Engineer: The target is the bacterial ribonuclease VapC, with this sequence: MPLFDTDVLIDILRGKAGAKEAVLKYSGMENLISVITYGEILFGMREHEDEKTLMFLNAFKTVGVEKETAEIALDIKRRSKGHSLELYDCLIAAIAIKRNIPLITRNKKHYPDKRVRVITPEY

The starting binder is a nanobody: QVQLVESGGALVQPGGSLRLSCAASGFTSPPVILRWYRQAPGKEREWVAGMLTFDGVTSYEDSVKGRFTISRDDARNTVYLQMNSLKPEDTAVYYCNVISGTSYWGQGTQVTVSS

The two are predicted to dock like this:
Amino acid sequence: MPLFDTDVLIDILRGKAGAKEAVLKYSGMENLISVITYGEILFGMREHEDEKTLMFLNAFKTVGVEKETAEIALDIKRRSKGHSLELYDCLIAAIAIKRNIPLITRNKKHYPDKRVRVITPEY
Amino acid sequence: QVQLVESGGALVQPGGSLRLSCAASGFTSPPVILRWYRQAPGKEREWVAGMLTFDGVTSYEDSVKGRFTISRDDARNTVYLQMNSLKPEDTAVYYCNVISGTSYWGQGTQVTVSS
Repeated sequence: MPLFDTDVLIDILRGKAGAKEAVLKYSGMENLISVITYGEILFGMREHEDEKTLMFLNAFKTVGVEKETAEIALDIKRRSKGHSLELYDCLIAAIAIKRNIPLITRNKKHYPDKRVRVITPEY
Repeated sequence: QVQLVESGGALVQPGGSLRLSCAASGFTSPPVILRWYRQAPGKEREWVAGMLTFDGVTSYEDSVKGRFTISRDDARNTVYLQMNSLKPEDTAVYYCNVISGTSYWGQGTQVTVSS
């Protein structure tokens, strides 16, 4: 049951073959994205793409951010001094840690906390 | 409501061919991801092949690349796995998987490759 990061979904929507292979290969019984990823995709889609993009997102279950998730994100930031981590990346990492699931991303440098099991598809 | 029924599993000799079918019914949203998995005795279920429906892009596990082909017939709501050059290590129960808002699984069909 993997968590997919925003960058991988954007790459699929932009037609990168390697990203498409990754979603087909790394998908589990449930395929997760955070509500942060969902929102980023919606805000980035072009108007003529609405129907296609929303249909594609229907392959994923969107998971929210809870108070506990935010507290874990703070712990990640504090444990990762020496890295300039953004709030949204820490929240995504916190979801992966809390659910004990791998995070599928091309941006592994954004996830230095070793409790995050990062899978980086090659493409 | 949603039903996936696999068929076509059989006993075949090494080097033989089979075509598996997965008849799908009861979907209220169009399928987005189509996949085949397999499970050999005593092993975990493993991914075999997949297709994204919006552009037809396919991908395969390395050990089946060039031998297996996933395809579909939208008019019949059926997913296929063409399996060629079969090997004893392909022996497994094969499962159809369809993602449309959620993930749906069939009951599986047995493929046995044996001399």

How does it sit on the target?

Analyst: Every structure and binding effect here is predicted by computation, not measured. Numbering runs sequentially along each chain, without an antibody scheme.

In CDR1, P30, V32 and I33 cover a helical patch made of target M55, F56 and A59. CDR2 lies along the target helix bearing K20, E21 and L24, where binder D55 forms a salt bridge with K20 and framework W47 adds packing. Binder R35, Y37 and S103 hydrogen bond to the backbone of the target's S27 to M29 loop, and G101 in CDR3 pairs with the backbone of target N58.

Engineer: What does S to G at position 59 do?

Analyst: It is predicted to be harmful. This CDR2 serine rests against target E21 and L24, which glycine hardly reaches, and binder V32 also loses target M55. Even a small side chain seems to supply useful packing here.

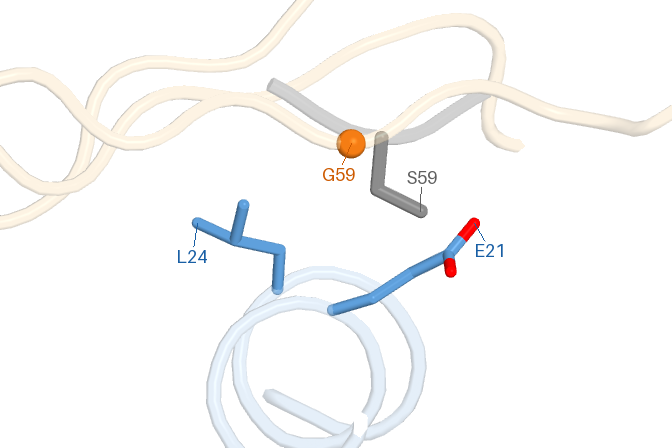
S to G at position 59 beside target E21 and L24, with the old side chain gray, the new one orange and target residues blue. Each close-up shows one of several predicted models, with close polar atoms joined by dashes; the description keeps to bonds found in a majority of the models.

Engineer: And V to I at position 32?

Analyst: Predicted affinity falls. Valine in CDR1 touches target M55, F56 and A59, while isoleucine misses F56. Both are hydrophobic, so shape is the likely problem.

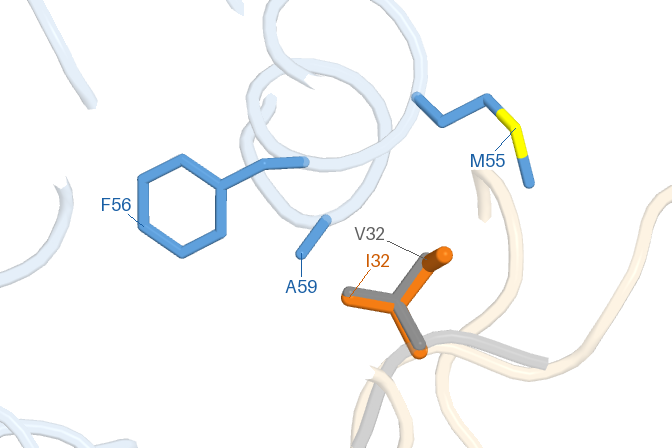
V to I at position 32, with target M55, F56 and A59.

Engineer: What about L to I at position 52 with F to I at position 54?

Analyst: The pair is a predicted loss. In CDR2, I52 keeps target K20 and L24 but drops V23, and I54 trades target I12 for M55. Binder W47 also loses its hydrogen bond to the target's L24 backbone. Isoleucines may reach this hydrophobic surface less well, though neither substitution can be blamed alone.

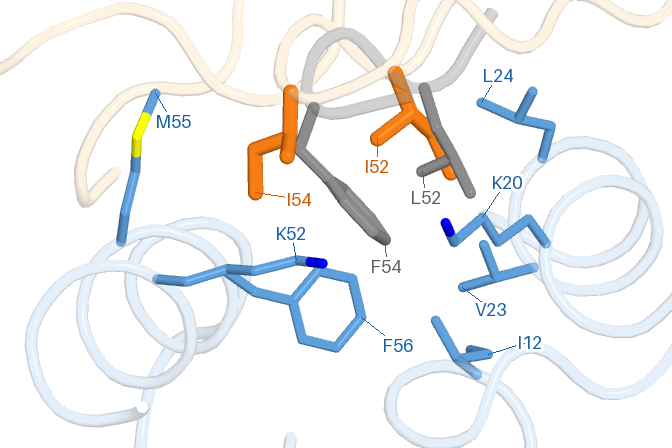
L to I at position 52 and F to I at position 54, with target I12, V23, L24, M55 and F56.

Engineer: How does G to F at position 50 fare?

Analyst: Predicted binding is greatly reduced. This CDR2 glycine only grazes target L24, and with phenylalanine the nanobody has no reliable placement. There may be no room for a ring.

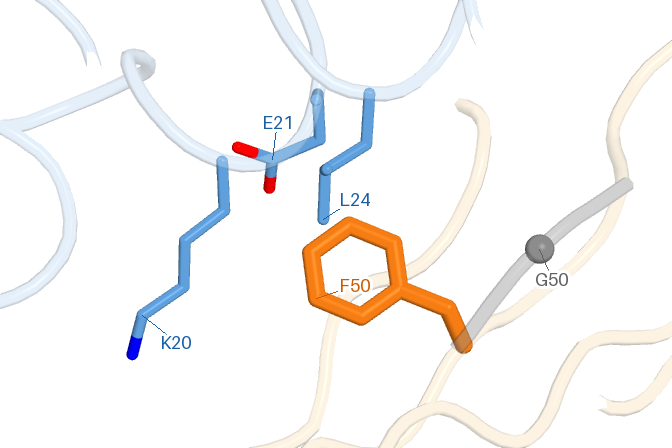
G to F at position 50, with target K20, E21 and L24.

Engineer: Take P to F at position 30 together with R to F at position 35.

Analyst: That is predicted to diminish binding. Originally, P30 leans on target M55 and R35 hydrogen bonds to the backbone of target S27 and G28. A phenylalanine side chain cannot make those bonds, but the candidate's pose is uncertain and the two effects cannot be separated.

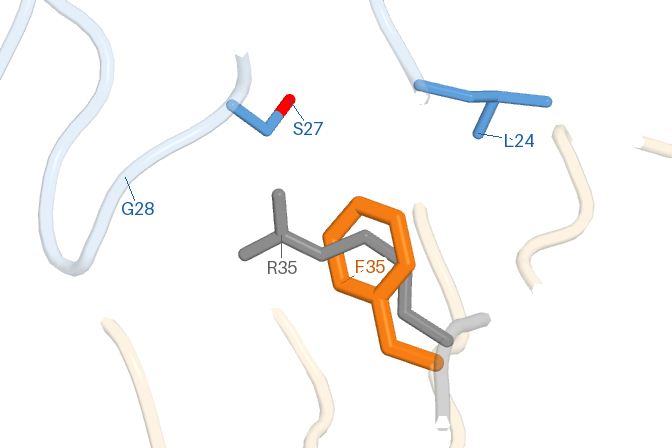
R to F at position 35, with target L24, S27 and G28.

Engineer: What happens with G to A at position 50?

Analyst: A large predicted loss follows, with no dependable pose. Since a methyl group is costly just as a ring is, the close approach to target L24, or the binder's local backbone shape, probably requires glycine.

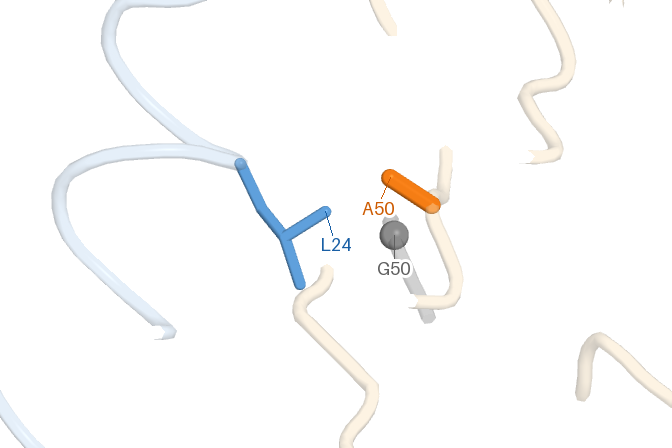
G to A at position 50, with target L24.

Engineer: And S to T at position 29 plus D to Y at position 55?

Analyst: Predicted affinity falls sharply, and the binding geometry is unresolved. Binder S29 only brushes target N58, whereas D55 pairs with the charge of target K20. Removing that salt bridge is the likelier cause, although this candidate does not isolate it.

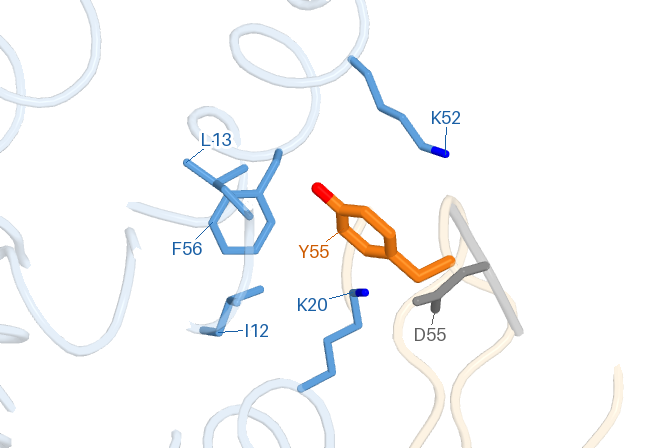
D to Y at position 55, with target I12, L13, K20, K52 and F56.

Engineer: What of L to R at position 52 with V to K at position 57?

Analyst: They are predicted to be very harmful. Both original side chains lie against target K20, and L52 also meets target V23 and L24. No trustworthy pose emerges, but two positive charges plausibly suit neither the lysine nor its hydrophobic neighbors.

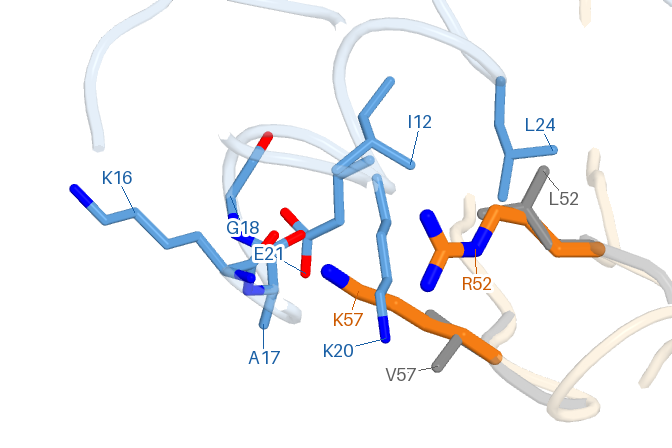
L to R at position 52 and V to K at position 57, laid onto the earlier design's pose near target K20, E21 and L24.

Engineer: How about G to L at position 101?

Analyst: Predicted binding is essentially unchanged. Leucine packs against target N58 in place of glycine's backbone hydrogen bond, while binder V32 and W105 lose target M55 and M29, respectively. The new packing may offset those losses. The starting design remains the current lead.

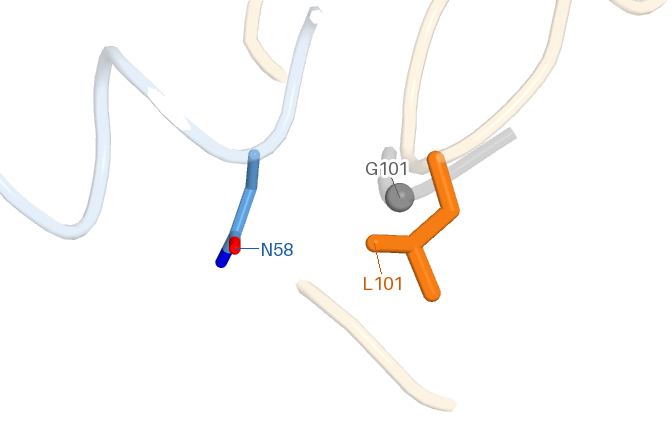
G to L at position 101, with target N58.

Engineer: And S to V at position 103?

Analyst: Predicted binding is reduced. The CDR3 serine hydrogen bonds to the backbone of target M29. Valine still touches that residue but has no hydroxyl, suggesting that the polar bond is worth more here than packing.

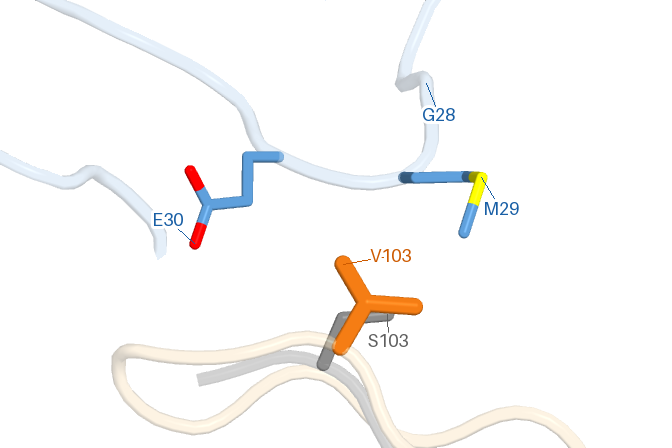
S to V at position 103, with target G28, M29 and E30.

Engineer: What comes of F to W at position 54 with G to F at position 101?

Analyst: Together they give a predicted loss. F54 contacts target I12, K52 and F56, of which tryptophan retains only F56. F101 gives up the backbone bond and scarcely meets target N58, and binder V32 loses target F56. The added bulk seems to fit poorly at one or both sites.

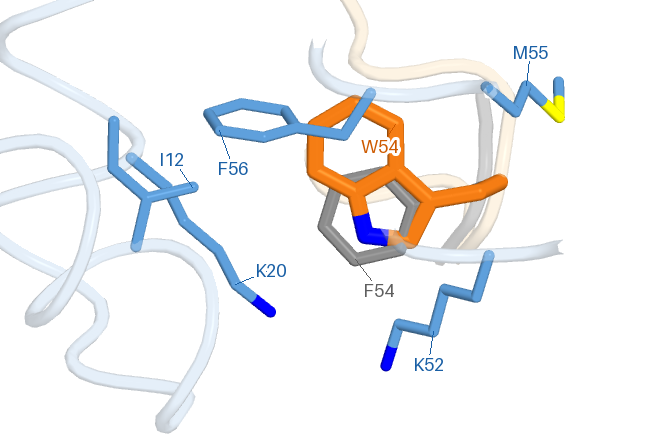
F to W at position 54, with target I12, K20, K52, M55 and F56.

Engineer: What about D to N at position 55?

Analyst: It is predicted to diminish binding severely, leaving no convincing pose. Asparagine is about the size of aspartate but neutral, which points to the salt bridge with target K20 as an anchor.

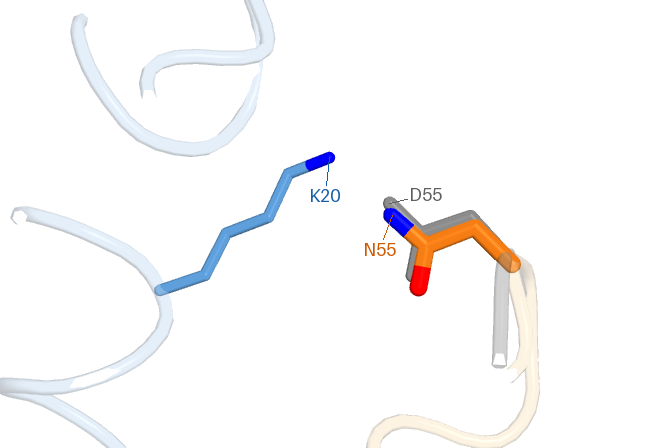
D to N at position 55, laid onto the earlier design's pose beside target K20.

Engineer: And V to H at position 57?

Analyst: Predicted affinity rises. Valine touches only target K20, while histidine also reaches A17, so its ring appears to cover more of the helix. This candidate becomes the current lead.

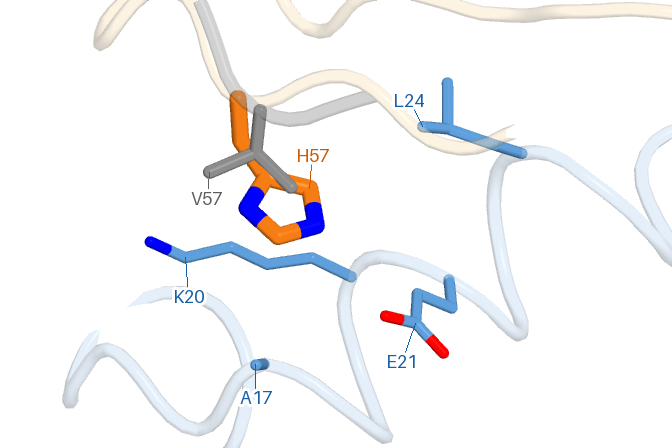
V to H at position 57, with target A17, K20, E21 and L24.

Engineer: On that background, what do L to W at position 52 and G to Q at position 101 do?

Analyst: They are predicted to boost binding. W52 keeps target K20, V23 and L24, adds I12, F56, A59 and F60, and hydrogen bonds to the K20 backbone. Q101 retains the backbone bond to target N58 and adds packing there. Binder V32 and F54 both relinquish target F56. The indole spanning two helices is an appealing explanation, but the credit belongs to the pair, and both carry forward.

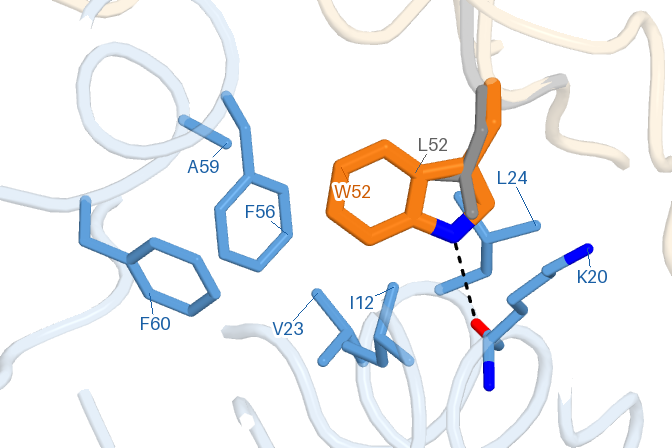
L to W at position 52, with target I12, K20, V23, L24, F56, A59 and F60.

Engineer: How does R to H at position 35 compare?

Analyst: It is a predicted gain. In the current lead, arginine bonds to the backbone of target G28. Histidine instead bonds to target S27 and rests on L24, so a compact polar ring may better suit this junction of helix and loop. The substitution is kept.

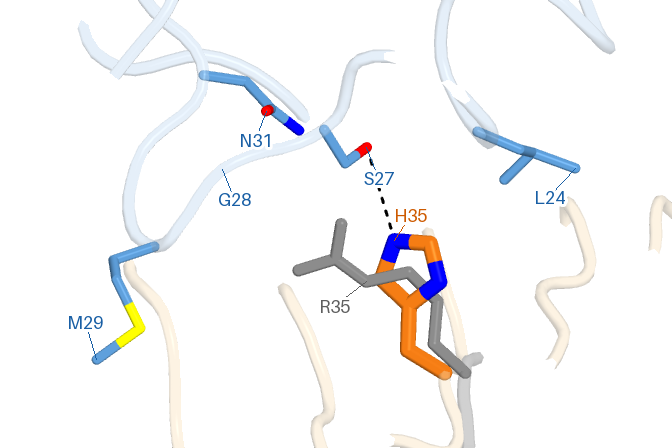
R to H at position 35, with target L24, S27, G28, M29 and N31.

Engineer: And T to M at position 102?

Analyst: It is predicted to be harmless, with no real gain. The CDR3 threonine hydrogen bonds to target E30, while methionine finds no lasting partner, suggesting that this bond is dispensable. The current lead keeps threonine.

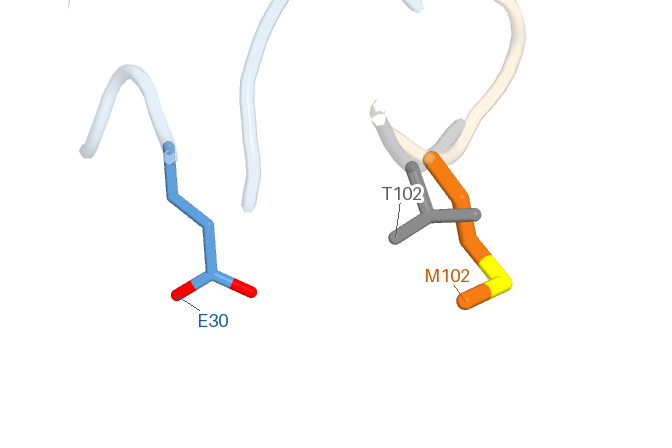
T to M at position 102, with target E30.

Engineer: Which design is best overall?

Analyst: The one combining H35, W52, H57 and Q101. Its predicted binding is greatly improved over the start, and its interface is modelled with confidence. Its sequence is: QVQLVESGGALVQPGGSLRLSCAASGFTSPPVILHWYRQAPGKEREWVAGMWTFDGHTSYEDSVKGRFTISRDDARNTVYLQMNSLKPEDTAVYYCNVISQTSYWGQGTQVTVSS

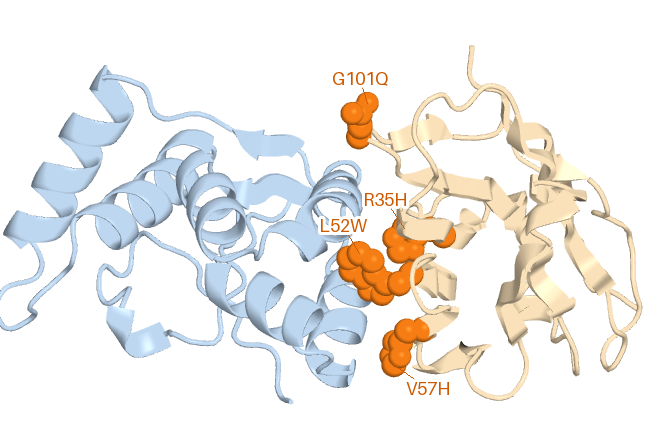
The whole final complex, with the target pale blue, the binder pale orange and side chains that differ from the start as orange spheres.

Engineer: What does this target want from a binder?

Analyst: The predictions favor a negative charge at binder position 55 facing target K20, and glycine at 50 beside target L24. They favor tryptophan at 52 across the hydrophobic surface between the helices, alongside glutamine at 101 with its backbone bond to target N58. Histidines at 35 and 57 combine packing with hydrogen bonds, to target S27 and E21 respectively in the final design. Binder V32, S59 and S103 are best retained, and probably F54 too, while position 102 appears more tolerant.

They argue against adding a side chain at 50, neutralizing 55, placing positive charges at 52 and 57 together, or swapping the hydroxyl at 103 for a hydrophobic group.